# Mutating a minibinder against shikimate kinase

The target is shikimate kinase from Eubacteriales.

Target sequence: MNNIILIGMMGSGKTTIGPILASRLGYRFIDMDALIESMQGMTIQRIFDMYGEAHFRKLEMDLTSRLSSVNSAVISTGGGIVTNAQNTLELRTLGKVIYLKASIEQLEANLGGNFDNRPMLQKHSLHAILNVRQGLYEAAANVVVEIDGKTSDALAEEIIDAISM

Starting binder sequence: SRRRRAFEEQAREYLRSIQRLVDRARRRGGGIPGMSEDAFQNLLFNVALLKQLIRDYESGRYIPPQ

Computed backbone of the complex, before any changes:
Amino acid sequence: MNNIILIGMMGSGKTTIGPILASRLGYRFIDMDALIESMQGMTIQRIFDMYGEAHFRKLEMDLTSRLSSVNSAVISTGGGIVTNAQNTLELRTLGKVIYLKASIEQLEANLGGNFDNRPMLQKHSLHAILNVRQGLYEAAANVVVEIDGKTSDALAEEIIDAISM
Amino acid sequence: SRRRRAFEEQAREYLRSIQRLVDRARRRGGGIPGMSEDAFQNLLFNVALLKQLIRDYESGRYIPPQ
Repeated sequence: MNNIILIGMMGSGKTTIGPILASRLGYRFIDMDALIESMQGMTIQRIFDMYGEAHFRKLEMDLTSRLSSVNSAVISTGGGIVTNAQNTLELRTLGKVIYLKASIEQLEANLGGNFDNRPMLQKHSLHAILNVRQGLYEAAANVVVEIDGKTSDALAEEIIDAISM
Repeated sequence: SRRRRAFEEQAREYLRSIQRLVDRARRRGGGIPGMSEDAFQNLLFNVALLKQLIRDYESGRYIPPQ
């Protein structure tokens, strides 16, 4: 499978870098969170509010398994996708997993204090979430790309170079 | 490529990767720099879940998506 899977915290630039990378590769861009929202007819925030986190994680898992036939795509994942080892393993069988790693300072700058449609940030600090997830991102990744201080174009080139090795 | 062969290869690689992080944490006195005890315990929990998934696959209780 030749897909490229983007993982990382909210604010790491998956939905900014992803389309640029897809365009350069001639690939489709798939945003898993957007696809869940489309299929449910409501926002991620609303899904959490009405049905809870466990329900959203089930929707994530169902979508992950439905991607099994997808090729030539850049796939942006939700920030919590790695908290389920089954999803991580299935994504690694679909393609190369790229961790977009950012400092807390860079994540805060990118988010600009806007936690709309980010229900995990309604209950937990960015630092607390990253502290729990950092090891899981590192273990899941085939490639780690540090994003701090780099443009989206430079990051797309770095990713292309890394996956061509 | 064959999905089943890819799944088995990735299961091995992912388990090895996550185990290496656990081993590094143990060598440094039970923590990776910047990793809390809660984060370390969550890593161990995910190792256990992954091992159980692999056992379920080997017994036929889990079938990877086609």

Every structure and every statement about binding here comes from computation, not from experiment.

## 1. E13R

Glu13, on the binder's first helix, forms a salt bridge with the target's Arg92. Where E13R is made, the predicted affinity slips, and the starting design remains the running best. The mutant has no reliable pose on the target. Reversing the charge probably turns an attraction into a repulsion between two arginines.

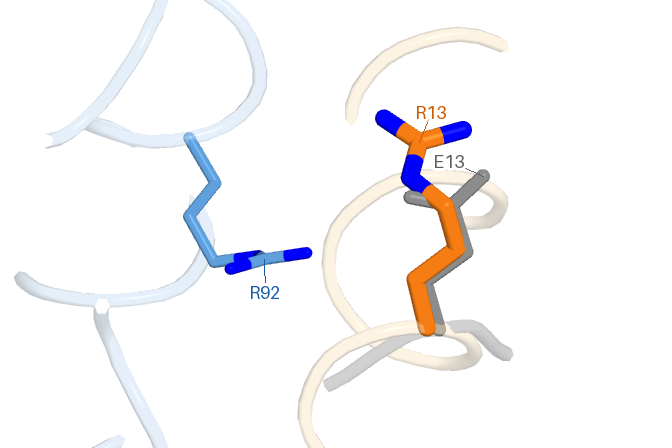
E13R overlaid on the earlier pose beside target Arg92, with the old side chain gray, the new one orange and the target blue. Throughout, dashed lines are the polar contacts of just the one model drawn; only those that persist from model to model count as bonds in the text.

## 2. F7V/S17W/P65L

On the binder's first helix, Phe7 rests on target Leu89 and Thr93, while Ser17 touches target Ala139 and hydrogen-bonds to its backbone. The binder's loop residue Pro65 lies against target Ser65 and Glu90. The F7V/S17W/P65L change seems to hurt predicted binding and is dropped. No convincing complex emerges. A lost ring, a bulky replacement for serine and a looser loop could each contribute, but their effects cannot be separated.

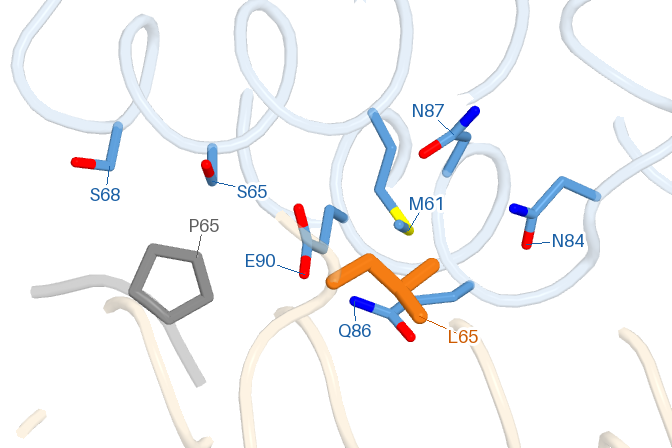
P65L overlaid on the earlier pose, near target residues including Ser65, Ser68 and Glu90.

## 3. F7I

The ring of binder Phe7 covers target Leu89 and Thr93. When F7I is modeled, the complex is destabilized, so phenylalanine stays. The mutant's placement is uncertain. Isoleucine is also hydrophobic but, like the valine tried earlier, it is smaller and branches close to the backbone, so it may not span both target residues.

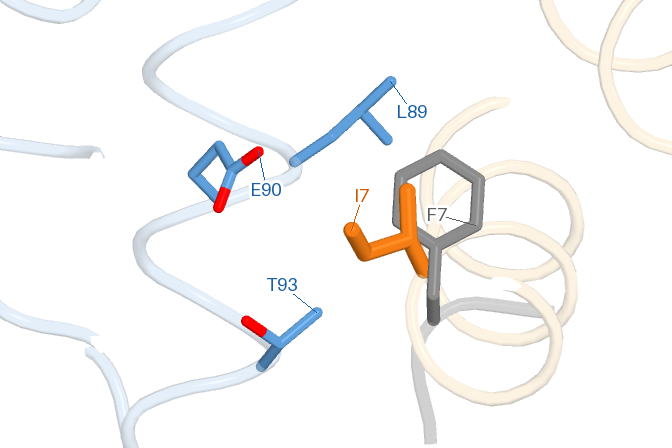
F7I with target Leu89, Glu90 and Thr93.

## 4. N42E

Asn42, on the binder's second helix, only grazes target Val132 and Leu136. In the N42E mutant, binding is predicted to be weaker than in the running best, which is retained. The model settles on no dependable arrangement. A carboxylate beside these nonpolar side chains would probably give up water without gaining a charged partner.

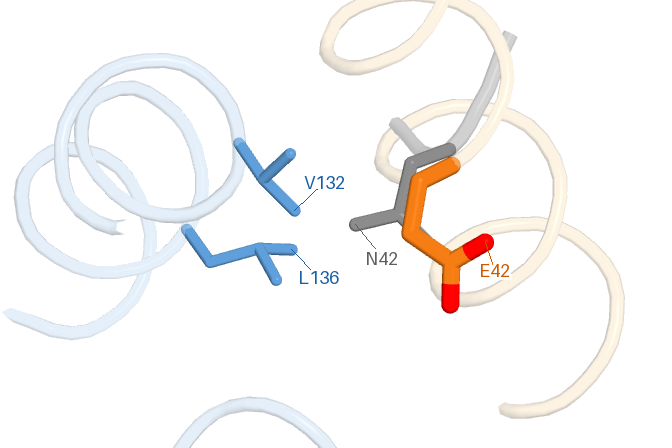
N42E overlaid on the earlier pose, with target Val132 and Leu136.

## 5. Q10H

Gln10, on the binder's first helix, hydrogen-bonds to target Arg92 and lies against both it and Thr93. The computed verdict on Q10H is detrimental, and glutamine is kept. With no trustworthy pose, the cause can only be inferred: histidine's shorter, stiffer side chain may fail to put a hydrogen-bond acceptor where the amide does.

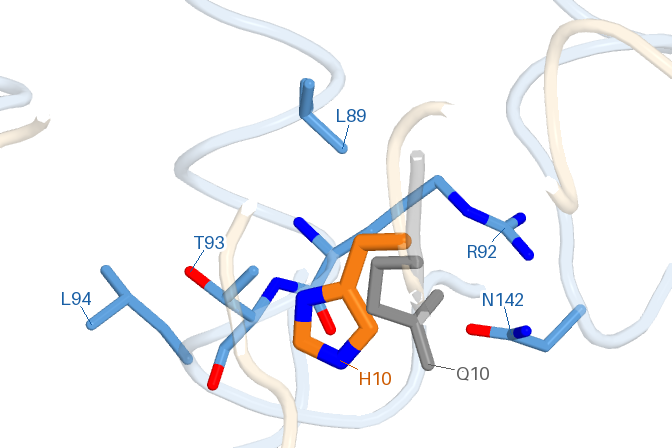
Q10H overlaid on the earlier pose, near target Leu89, Arg92 and Thr93.

## 6. Q10R/N42R/L53R

Binder Gln10 engages target Arg92 and Thr93, and binder Asn42 skims target Val132 and Leu136. Leu53, on the binder's second helix, leans on target Gln86. If Q10R/N42R/L53R is introduced, binding is expected to be impaired, and the set is discarded. The mutant cannot be placed with confidence. One new positive charge would face target Arg92 and another a nonpolar patch, although no single mutation can be blamed.

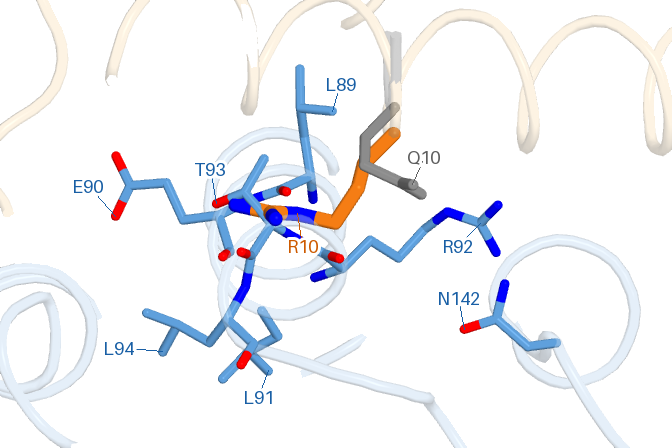
Q10R overlaid on the earlier pose, near target residues including Arg92, Thr93 and Asn142.

## 7. Q10K/L21I/Y62K

Binder Gln10 hydrogen-bonds to target Arg92, and Leu21, further along the first helix, covers target Gly135 and Ala139. The binder's loop residue Tyr62 touches target Gln86 and hydrogen-bonds to Glu90. Where Q10K/L21I/Y62K is made, the modeled affinity falls, leaving the running best unchanged. No clear binding mode is found. Lysine cannot accept a hydrogen bond from Arg92, but the other two mutations may matter as much.

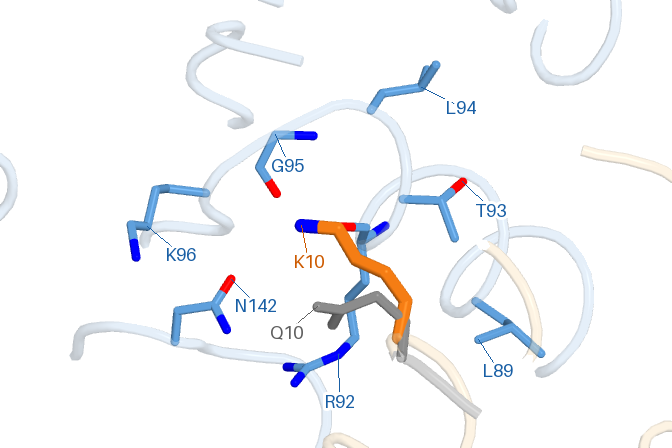
Q10K overlaid on the earlier pose, near target residues including Arg92, Thr93 and Lys96.

## 8. S17I

Binder Ser17 sits against target Ala139 and donates a hydrogen bond to its backbone. The S17I change seems to weaken predicted binding and is not carried forward. The resulting pose is unreliable. Isoleucine, like the earlier tryptophan, lacks the hydroxyl and needs more room, which suggests that the helix passes too close to the target here for a large side chain.

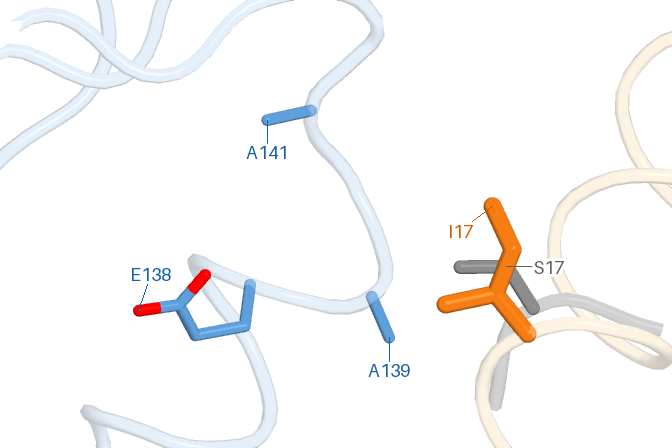
S17I overlaid on the earlier pose, with target Glu138, Ala139 and Ala141.

## 9. Y62N

Binder Tyr62 lies on target Gln86 and hydrogen-bonds to Glu90. When Y62N is modeled, the complex is less stable, and tyrosine is retained. The mutant finds no well-defined position on the target. Asparagine can donate hydrogen bonds, but it probably lacks the length and shape to present a donor as the tyrosine ring does.

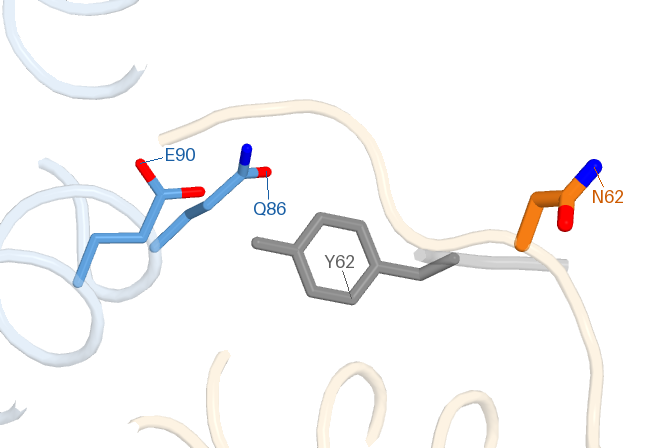
Y62N overlaid on the earlier pose, with target Gln86 and Glu90.

## 10. P65D

Pro65, near the binder's C-terminus, nestles against target Ser65 and Glu90. In the P65D mutant, the predicted association is weaker than in the running best, so proline stays. The docking is uncertain. Aspartate would bring a negative charge near Glu90 and, like the leucine tried here, gives up the ring that may hold this loop in shape.

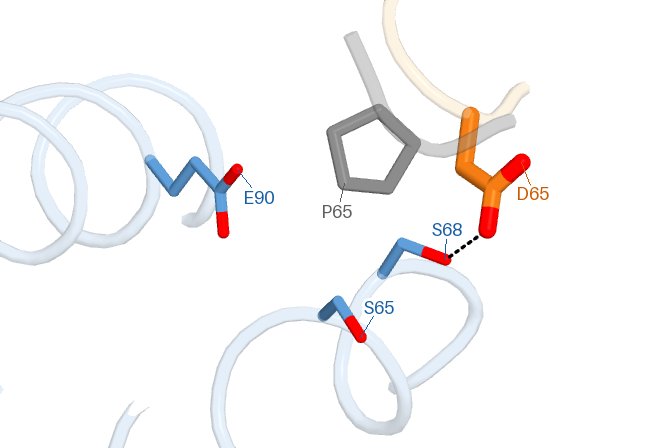
Binder mutation P65D with target Ser65, Ser68 and Glu90.

## 11. A11L

Ala11, on the binder's first helix, touches target Leu89. The prediction for A11L is unfavorable, and the mutation is set aside. No credible complex is obtained. Where a methyl group already reaches the target, three more carbons may push the helix away.

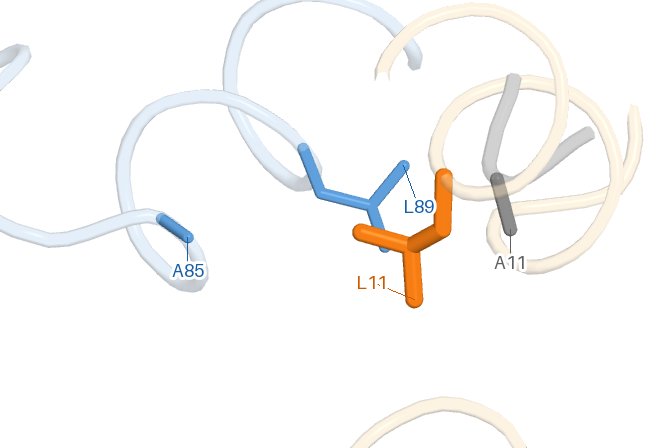
A11L overlaid on the earlier pose, with target Ala85 and Leu89.

## 12. N42M

Binder Asn42 makes only glancing contact with target Val132 and Leu136. If N42M is introduced, predicted binding suffers, and the starting design is still the running best. The mutant lacks a dependable pose, so contacts offer no explanation. Methionine suits a nonpolar patch in principle, but hydrophobicity alone does not appear to be enough.

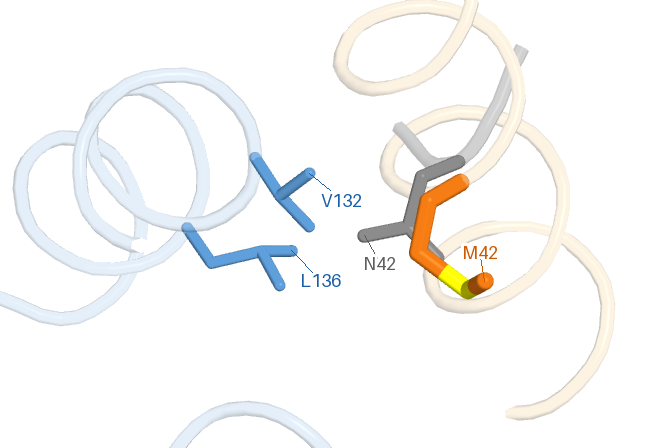
N42M overlaid on the earlier pose, with target Val132 and Leu136.

## 13. A6F

Ala6, on the binder's first helix, scarcely reaches target Thr93. Where A6F is made, the predicted affinity climbs, and this mutant becomes the running best. Phe6 now rests on Thr93, and at the far end of the binder the backbone of Gln66 gains a hydrogen bond to target Ser68. The ring probably fills space that alanine leaves empty, joining binder Phe7 and Gln10 around the same threonine.

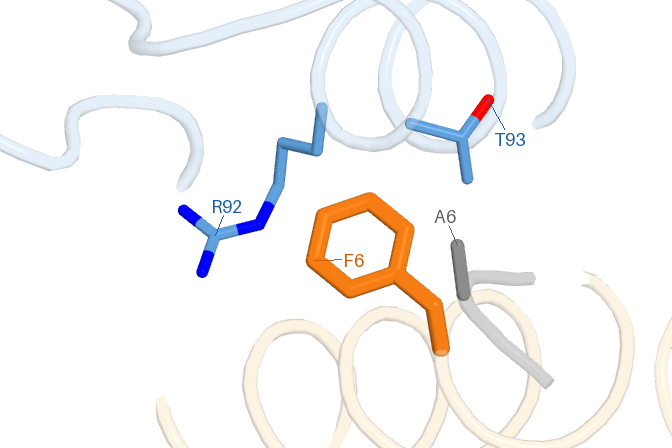
A6F with target Arg92 and Thr93.

## 14. Y62K

In the running best, binder Tyr62 hydrogen-bonds to target Glu90. The Y62K change seems to hurt modeled binding and is dropped. Lys62 makes no lasting contact with the target, despite the chance of a salt bridge. Elsewhere, binder Met35 gains contact with target Val132, but binder Ile18, Ser36 and Asn46 lose their contacts with target Ala139, Asn131 and Leu136, respectively. Together with Y62N, this suggests that a rigidly held donor matters more here than polarity or opposite charge.

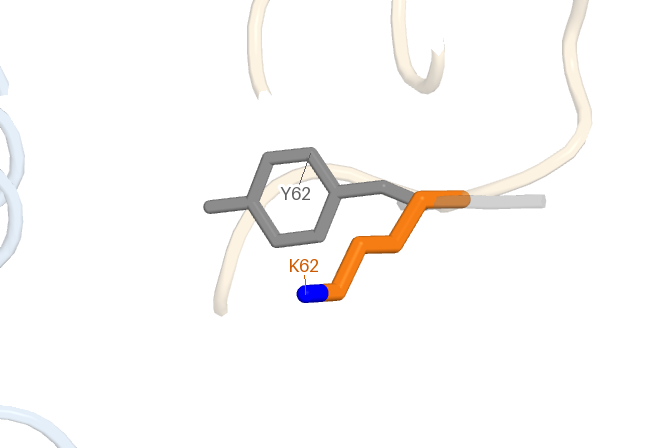
Y62K with the earlier binder overlaid on the new pose, and no target residue near enough to be drawn.

## 15. I18L/D38E/A39G

Ile18, on the binder's first helix, touches target Ala139. On its second helix, Asp38 has no persistent target contact and Ala39 lies against target Asn131. When I18L/D38E/A39G is modeled, the complex is greatly stabilized, and all three mutations enter the running best.

Leu18 keeps the contact with Ala139, Glu38 reaches target Val132, and Gly39 only brushes Asn131 and Val132. The binder's loop residue Ser36 trades its earlier hydrogen bond to Asn131 for one between the two backbones, and binder Asn46 gains a hydrogen bond to the backbone of target Thr83. Glutamate's extra length and glycine's small size may let the second helix seat more closely, but this mutant alone cannot apportion the credit.

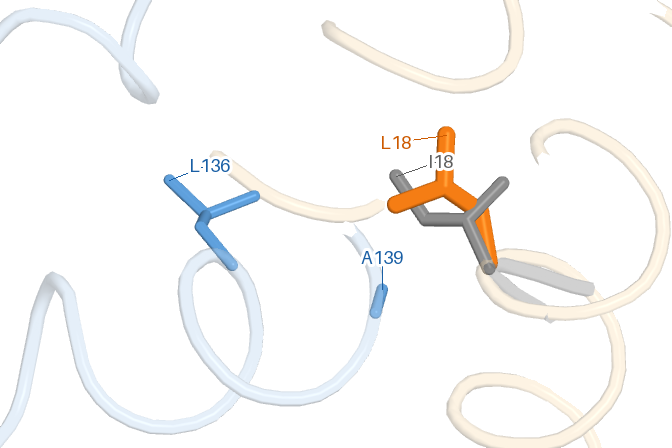
I18L with target Leu136 and Ala139.

## 16. N42L

Binder Asn42 now just skims target Val132. In the N42L mutant, binding is predicted to be stronger than in the running best, and leucine is carried forward. Leu42 fits against target Thr83 and Leu136. Its compact, branched side chain plausibly suits this largely nonpolar spot better than charged glutamate and arginine or long, flexible methionine. Those were tried in the starting design, however, so the altered surroundings may also explain the difference.

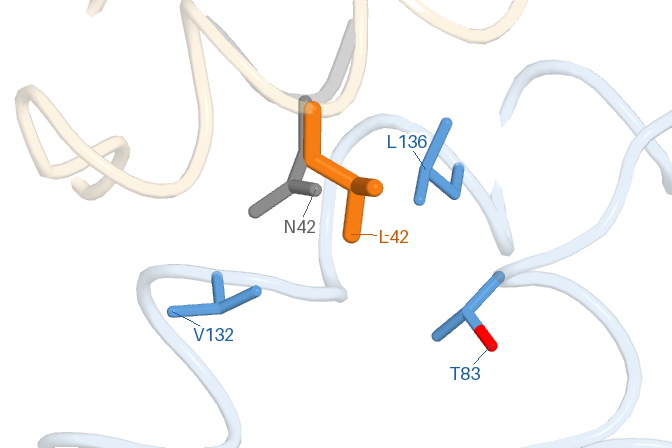
N42L with target Thr83, Val132 and Leu136.

## 17. R3M/F6Y/S36R

On the binder's first helix, Arg3 lightly touches target Met1 and Ser68, and Phe6 rests on target Thr93. Binder Ser36 lies against target Asn131 and hydrogen-bonds to its backbone, in part through its own backbone. The computed verdict on R3M/F6Y/S36R is strongly detrimental, and the running best stands. No reliable pose survives. Arginine could crowd the close approach at Asn131, though the lost charge at binder position 3 and the added hydroxyl at position 6 remain possible causes.

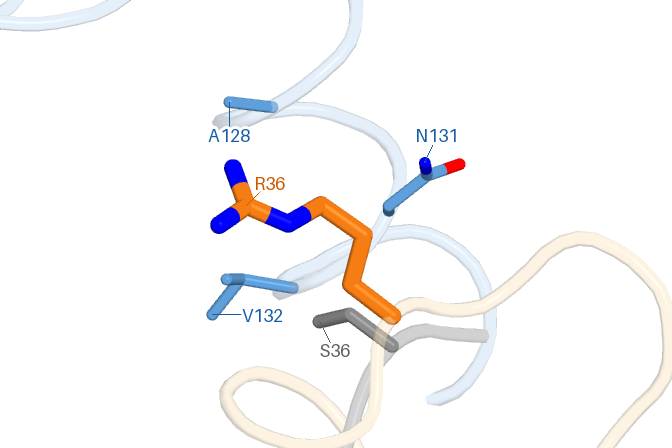
S36R overlaid on the earlier pose, with target Ala128, Asn131 and Val132.

## 18. G39A

Binder Gly39 sits at the edge of contact with target Asn131 and Val132. If G39A is introduced, binding is expected to be impaired, so glycine is kept. The restored methyl group touches Val132. Binder Ser36 still hydrogen-bonds to Asn131, but it loses the backbone-to-backbone bond and its snug fit against that residue. Although alanine usually favors a helix more than glycine does, here it appears to hold the chains apart. This reversal suggests that A39G contributes to the gain in mutant 15.

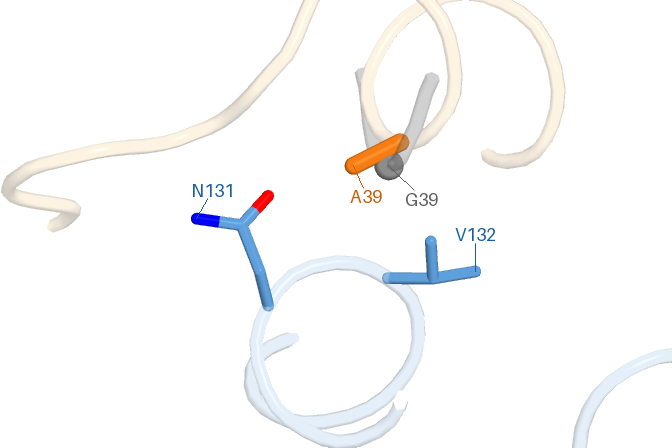
G39A with target Asn131 and Val132.

## What the target wants from a binder

The best design overall is mutant 16, which carries A6F/I18L/D38E/A39G/N42L. It is predicted to bind far better than the starting design, with a confidently modeled interface.

Final binder sequence: SRRRRFFEEQAREYLRSLQRLVDRARRRGGGIPGMSEEGFQLLLFNVALLKQLIRDYESGRYIPPQ

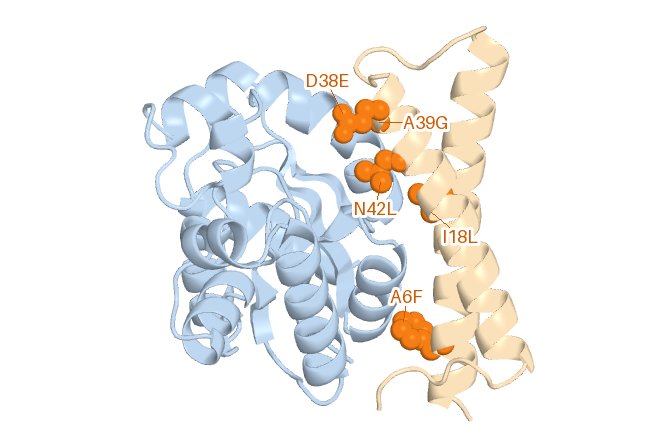
The final complex, with the target pale blue, the binder pale orange and the side chains that differ from the start as orange spheres.

On the binder's first helix, the predictions favor aromatic rings at positions 6 and 7, over target Thr93 and Leu89, and partners for target Arg92: a hydrogen-bonding Gln10 and an acidic Glu13. Binder Tyr14, never mutated, bridges the target's Ala85–Arg92 stretch and its Ala139 and Ala140. Small residues suit binder positions 11 and 17, while Leu18 and Leu21 cover target Ala139 and Gly135.

Around the binder's second helix, the models favor Ser36 and Gly39, which appear to let the backbone approach target Asn131, and Leu42 against target Thr83 and Leu136. Binder Glu38 touches target Val132, Asn46 hydrogen-bonds to the backbones of target Thr83 and Ala85, and Leu53 rests on target Gln86, though none of these three is tested alone. In the binder's tail, Tyr62 and Pro65 are preferred beside target Glu90, and the backbone of Gln66 bonds to target Ser68.

The predictions argue against placing like charges next to target Arg92 or Glu90, putting a charge at binder position 42, or giving up the rings at positions 7, 62 and 65. Added bulk is favored at position 6, where there seems to be room, and disfavored at positions 11, 17 and 39, where the chains already lie close.